# Nanobody variants against corrinoid adenosyltransferase

The target is corrinoid adenosyltransferase from Pseudomonadota.

Target sequence: MDSTPHHQQGIAMSSRKDEKTRINRVITRTGDDGQTGLADGSRVAKDHPRIEALGSLDELNSALGVLRAHPLDEDLDRLIENLQQWLFDIGGELAIPATATLTDAELVEIESQADLINAELPPLKEFVLPGGNADAAWCHHCRTVARRAERRLVTLAAEEKVNPVSLAILNRLGDLLFIMARLINLRAETPESQWVRREDR

Starting nanobody sequence: EVQLVESGGGLVQPGRSLTLSCAASGFSSINYMMGWYRQAPGKQRELVAAISNIIIDYADSVKGRFTISRDNAKNSIYLQMNSLRPEDTALYYCAAGKKYSGNKAEYWGQGTQVTVSS

Predicted starting complex, target first:
């Protein structure tokens, strides 16, 4: 029948037999009944926890794309691109249940990246108000989207097997985006606003 | 007045090692992404390894064999090339950039030739 991943709404295979096209038509009506297909050929409601998790990862990856549209330092841009590749890989794991692509190697790598960034930052004495340069502010937005995506994966993991490494990576990503936003502001010499206790205002 | 000066290229036998050095002057390299690119005859220039304060990145073809390092006090980077293969033969360039995304470094060295031949 078909092996096309059904979770990617709007996918249609090309009818031209001498071309290999992954996607040749965006608009389809296969999801109009509130259902969508999984890569294994099964169909589920569009609000199924797996679909919510996939959508949240896609949203996060898109938000990172907006972050990269800013004039970031090249090392940050490369780091974020690598994270986008991993988010796509996690999406693939969720699209084909019981698939595990990411390993402890990626988990060690993101932890190492966080350590390197932390080494550049002064210690915090108070909570940071999200903001600063436009790219840092957007990076904070990406952080909150990552936290929501993590909650969706946790919900899915309560019902079905999810690669625990991928869940751990997503947890680390929230922390990484926080310190990345701090680094962006530090490099731009833009002071971070800090929360002021009510009694000190 | 910005300069990147490579050294350490040469002719070596397969399986041997070589260390490239790149000394930077005219800017502080601490806030730059620096790296090594190579270009073999008839091929496009490709990234070999890159380093900044927050990342180290390698081309897949050199992972496990090459190691990039930085000495901020000497404003220099190094490329330790182990287990050299004939396909590593190329002109090796040191490069530096900060905000130039899209594969364009802001500064380039003149290149040093590495030839791996039996």
């Amino acid at each position: 029948m078909d092996s096309t991943p059904h979770h990617q709404q709007g996918i249609a295979m090309s009818s031209r037999k001498d071309e290999k096209t992954r996607i040749n038509r965006v608009i389809t009506r296969t999801g109009d009944d509130g259902q969508t297909g999984l890569a294994d050929g099964s169909r589920v409601a569009k609000d199924h926890p797996r679909i919510e998790a996939l959508g949240s990862l896609d949203e996060l990856n898109s938000a990172l794309g907006v972050l990269r549209a800013h004039p970031l330092d090249e090392d940050l841009d490369r780091l974020i691109e690598n994270l986008q590749q991993w988010l796509f890989d996690i999406g693939g794991e969720l699209a084909i249940p019981a698939t595990a692509t990411l390993t402890d190697a990626e988990l060690v790598e993101i932890e190492s990246q966080a350590d390197l960034i932390n080494a550049e930052l002064p210690p915090l004495k108070e909570f940071v108000l999200p903001g600063g340069n436009a790219d840092a502010a957007w990076c904070h937005h990406c952080r909150t989207v990552a936290r929501r995506a993590e909650r969706r994966l946790v919900t899915l993991a309560a019902e079905e097997k999810v690669n625990p490494v991928s869940l751990a990576i997503l947890n680390r990503l929230g922390d990484l985006l926080f310190i990345m936003a701090r680094l962006i502001n530090l490099r731009a010499e833009t002071p971070e606003s800090q929360w002021v206790r009510r009694e000190d205002r | 007045e910005v300069q990147l000066v490579e050294s350490g290229g040469g002719l070596v036998q397969p399986g041997r090692s070589l260390t490239l050095s790149c000394a930077a002057s005219g800017f502080s390299s601490i806030n730059y992404m620096m790296g090594w690119y190579r270009q073999a005859p008839g091929k496009q220039r490709e990234l070999v390894a890159a380093i900044s304060n927050i990342i180290i990145d390698y081309a897949d073809s050199v992972k496990g064999r090459f190691t990039i390092s930085r000495d901020n006090a000497k404003n220099s980077i190094y490329l330790q090339m182990n287990s050299l293969r004939p396909e590593d033969t190329a002109l090796y360039y040191c490069a530096a950039g900060k905000k130039y995304s899209g594969n364009k470094a802001e500064y380039w060295g003149q290149g040093t030739q590495v030839t791996v031949s039996s």

All structures and outcomes here are computed predictions for the binding interface, not measurements.

## CDR2 and CDR3 at the target helices

With I55S in CDR2 (numbered sequentially along the chain), the binder is predicted to bind far less tightly. I55 lies against target D75 and R78, whereas the serine variant cannot be placed reliably on the target. The larger nonpolar side chain probably supplies packing that serine cannot. The starting design remains the template, the best design so far, on which the next swap is made.

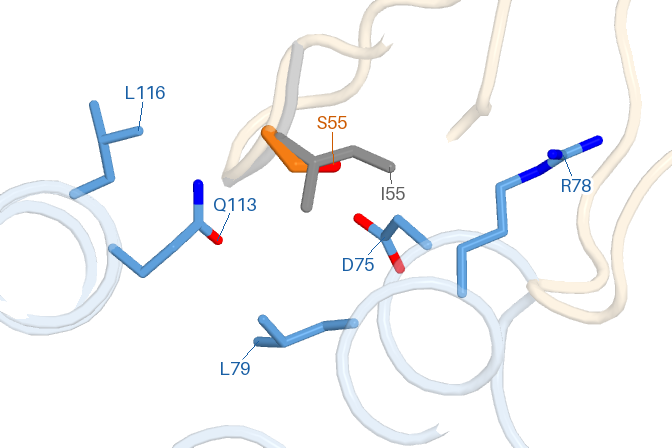
I55S laid onto the earlier pose, with the old side chain gray, the new one orange and target residues, including D75 and R78, blue. The close-ups each come from a single predicted structure, whose polar contacts are dashed; the text counts only contacts that most of the models share.

For N53S in CDR2, predicted binding improves. N53 rests on target E120; serine keeps that contact, reaches target L183 and forms a backbone hydrogen bond with target I117. The pose shifts, bringing binder I30 against target E120, L183 and L186, at the cost of packing on target R78 and the salt bridge from binder K99 to target D73. The smaller residue may let the loop settle closer. N53S enters the template.

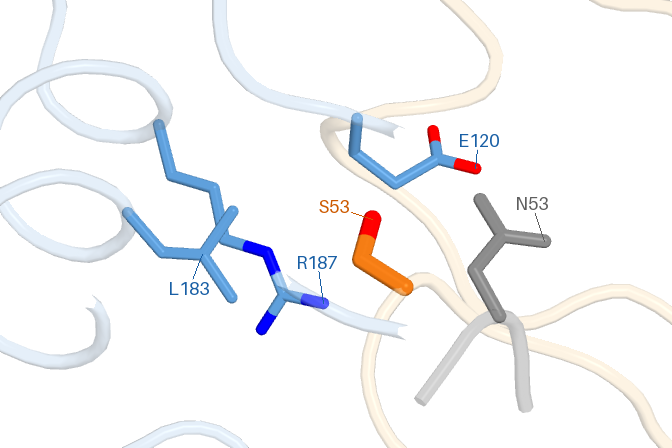
N53S beside target E120, L183 and R187.

Once Y100R is made in CDR3, the binder is expected to grip more loosely than the template does. Y100 packs against target E74, forms a backbone hydrogen bond with it and also hydrogen-bonds to target R78. Arginine touches only target D73, while binder K98 loses its salt bridge to that residue. A positive charge may be unwelcome beside R78.

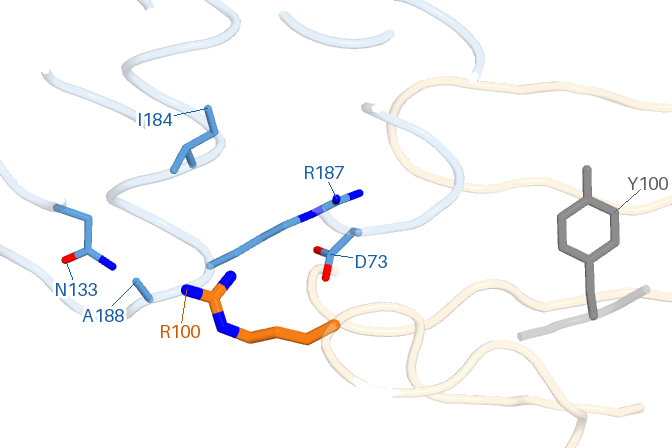
Y100R near target D73 and R187, with the old binder laid onto the new pose.

With S52W in CDR2, the modelled binder holds the target far less tightly. S52 sits against target D75 and hydrogen-bonds to it, but no dependable complex emerges with tryptophan. The swap removes a hydroxyl suited to the carboxylate and probably crowds the site.

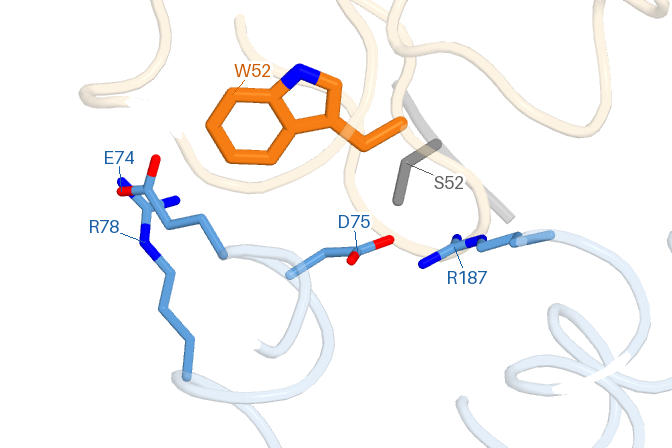
S52W with target E74, D75, R78 and R187.

In the case of S53W, predicted binding suffers greatly. Serine lies against target E120 and L183, its backbone bonded to target I117, whereas the tryptophan variant's placement is uncertain. Together with the preference for serine over asparagine, this suggests limited room.

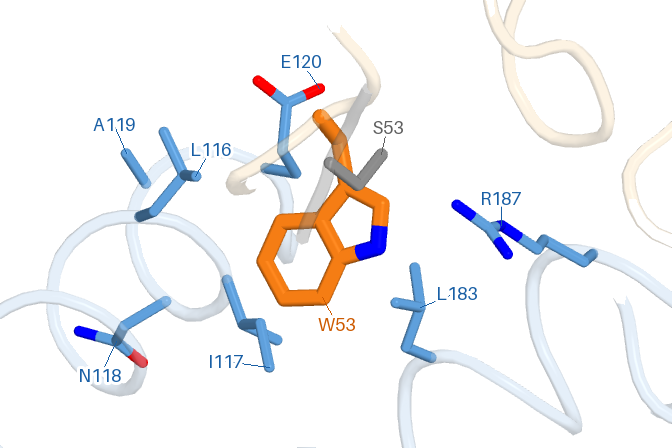
S53W laid onto the earlier pose, near target I117, E120 and L183.

Once S52Q is made, the computed grip is far looser than the template's. Serine's hydrogen bond to target D75 has no identifiable replacement, because the variant finds no convincing binding mode. Glutamine can also donate hydrogen bonds, so small size seems to matter at position 52.

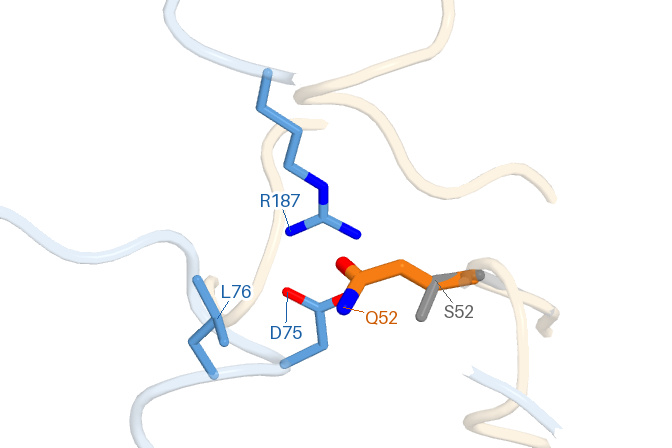
S52Q laid onto the earlier pose, near target D75, L76 and R187.

With Y100D, the binder is predicted to bind less tightly. Aspartate gives up tyrosine's contacts with target E74 and R78 and makes no lasting ones of its own, plausibly because it is short and repelled by E74. Binder K99 gains a salt bridge to target D73, but binder M33 and S52 no longer pack against target D75.

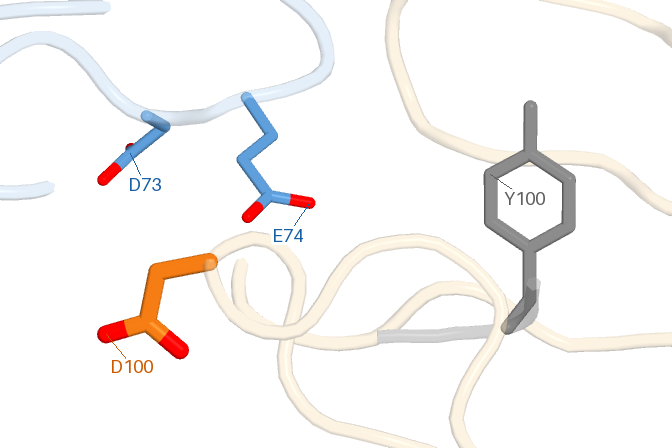
Y100D near target D73 and E74, with the old binder laid onto the new pose.

## CDR1 and the target loops

For N31R in CDR1, predicted binding improves greatly. N31 only grazes target D73, L186, R187 and E189. Arginine lies against E189, forms a salt bridge with it and hydrogen-bonds to the backbone of R187. Its reach and positive charge appear to suit this acidic loop residue, outweighing losses that include the salt bridge from binder D57 to target R78. N31R joins N53S in the template.

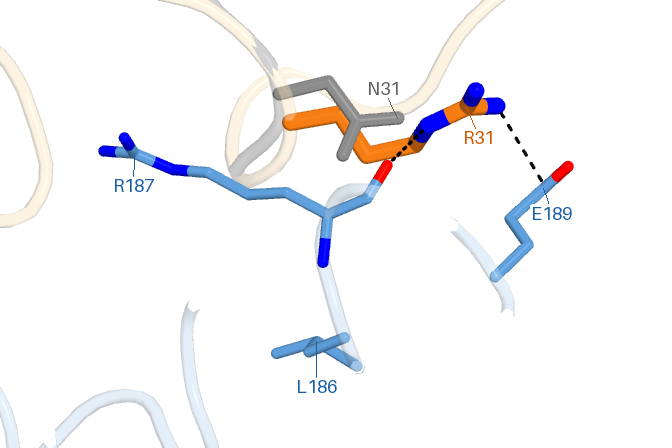
N31R beside target L186, R187 and E189.

Once M33L is made in CDR1, the binder is expected to grip about as tightly as the template does. Leucine covers target D73, E74 and D75 as methionine does, suggesting that either nonpolar side chain serves. The salt bridge between binder D57 and target R78 returns without evident benefit, and M33 is retained.

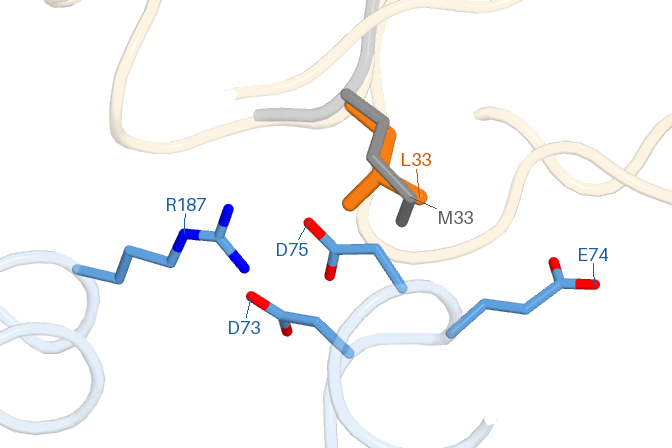
M33L with target D73, E74 and D75.

## CDR3 along target D73, E74 and R78

With Y100N, the modelled binder binds far less tightly. Asparagine keeps the backbone hydrogen bond with target E74 but loses tyrosine's packing there and its hydrogen bond to target R78. Binder M33 and K98 also lose packing on target D73, and gains at binder I30, S53 and I55 do not compensate. A short polar side chain seems unable to replace the ring.

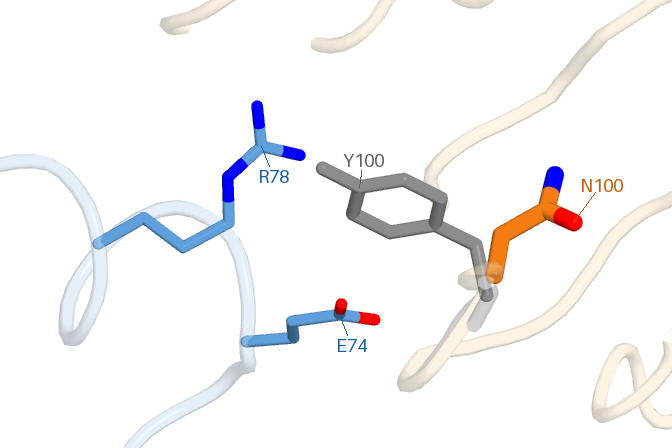
Y100N beside target E74 and R78.

As for Y100A, computed binding suffers severely. Alanine likewise retains only the backbone bond with target E74. Since all four replacements rank below tyrosine, its ring against E74 and its hydroxyl within reach of target R78 probably matter, although these trials do not separate the two.

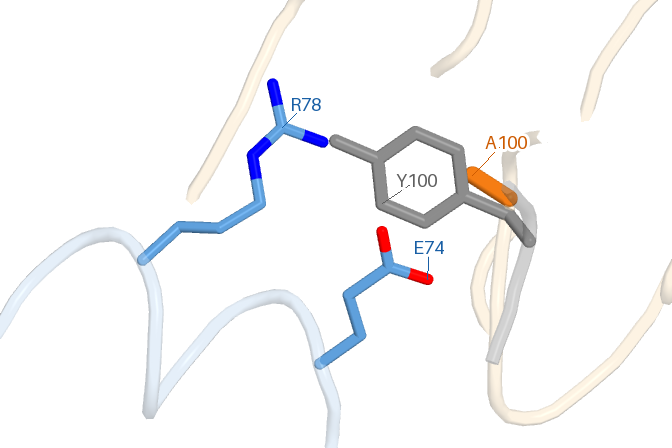
Y100A beside target E74 and R78.

Once S101R is made in CDR3, the predicted grip is about as tight as the template's. Serine hydrogen-bonds to target E74 and R78. Arginine keeps the backbone bond with E74, packs against both residues and forms a salt bridge with E74, but places its positive charge near R78. Attraction and repulsion may cancel, and S101 stays.

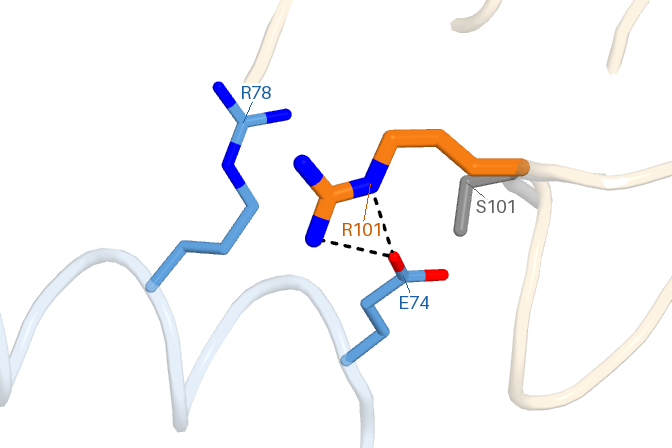
S101R with target E74 and R78.

With K98Y in CDR3, the binder is expected to bind far less tightly. K98 lies against target D73, forms a salt bridge with it and bonds backbone to backbone with target E74. Tyrosine makes no persistent contact, and binder M33 loses its packing on both residues. Although binder R31 picks up a salt bridge to D73, this acidic patch appears to favor lysine at position 98 itself.

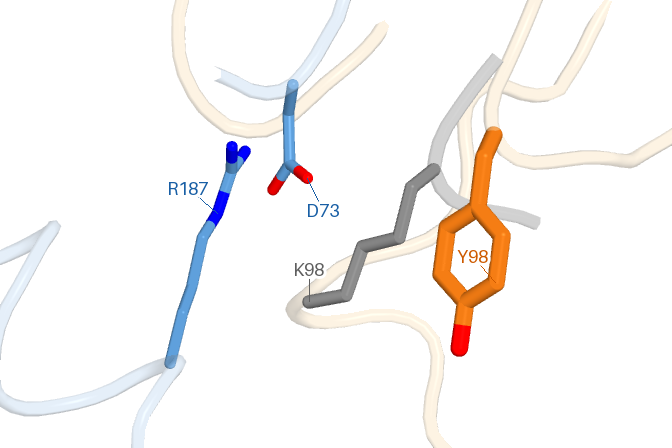
K98Y near target D73 and R187.

## Positions across the three CDRs

In the case of S53G in CDR2, predicted binding suffers. In the current template, serine hydrogen-bonds to target E120 and touches target L183, whereas glycine offers only a backbone bond with target I117. The position seems to prefer a small side chain to none, and glycine may also make the loop more flexible.

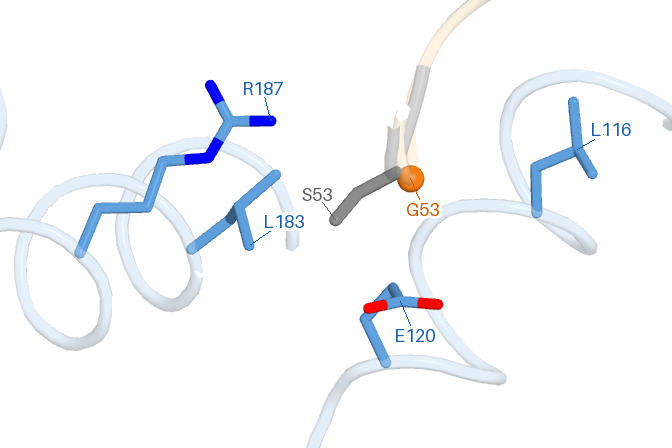
S53G with target L116, E120, L183 and R187.

Once K99R is made in CDR3, the modelled binder grips about as tightly as the template does. Lysine rests against target E74, which arginine merely brushes. The charge is conserved and the lost packing appears to matter little, so the template keeps K99 with nothing to choose between them.

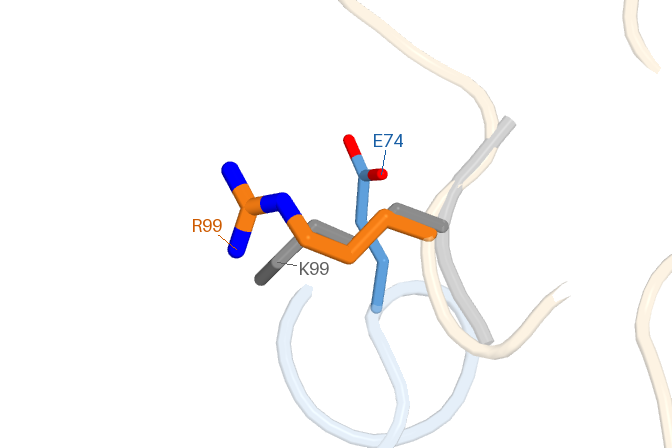
K99R beside target E74.

With S29I in CDR1, the binder is predicted to bind more tightly. Neither serine nor isoleucine stays in contact with the target, so direct contacts do not explain the result. Nearby binder R31 gains packing against target R187, which may reflect an indirect effect on loop shape. S29I is carried forward.

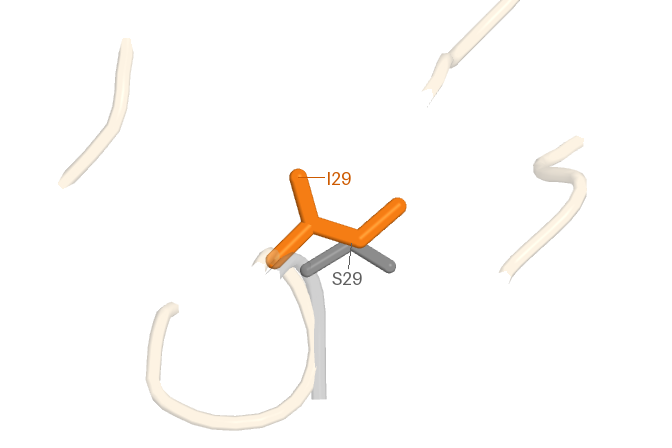
S29I, with no target residue close enough to be drawn.

## What the target asks of a binder

The best design overall is S29I/N31R/N53S. Its interface is modelled with confidence, and its predicted binding is far better than that of the starting design.

Final sequence: EVQLVESGGGLVQPGRSLTLSCAASGFSIIRYMMGWYRQAPGKQRELVAAISSIIIDYADSVKGRFTISRDNAKNSIYLQMNSLRPEDTALYYCAAGKKYSGNKAEYWGQGTQVTVSS

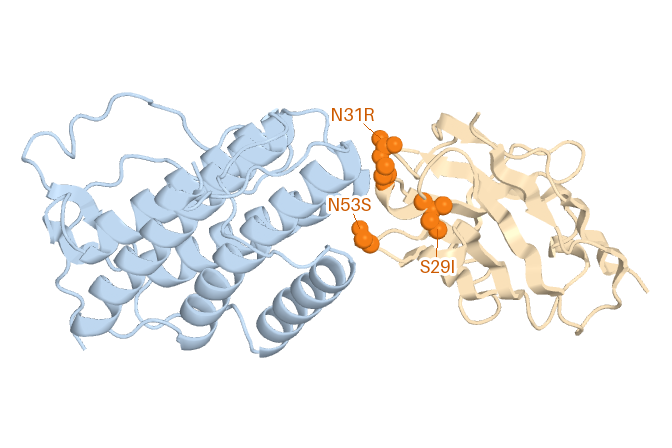
The whole final complex, with the target pale blue, the binder pale orange and the S29I/N31R/N53S side chains as orange spheres.

The predictions favor a binder that engages the target's acidic D73–D75 stretch with both charge and close packing. On the binder, this means lysine at 98 for target D73, tyrosine at 100 for target E74 and R78, and serine at 52 and isoleucine at 55 against target D75. Methionine or leucine at binder position 33 covers the same stretch.

Elsewhere, they favor arginine at binder position 31, reaching target R187 and E189, a small serine at 53, and isoleucine at 29, apparently acting indirectly. Binder I54 sits among target L76, L79, I117 and L183, and binder framework R70 forms a salt bridge with target E120, although no trial varies either.

The swaps to avoid in the binder, by these predictions, are larger side chains at 52 or 53, glycine at 53, serine at 55, tyrosine at 98 and replacement of Y100. Arginine is not a general remedy for this acidic surface: it is favored at 31, makes little difference at 99 and 101, and is disfavored at 100.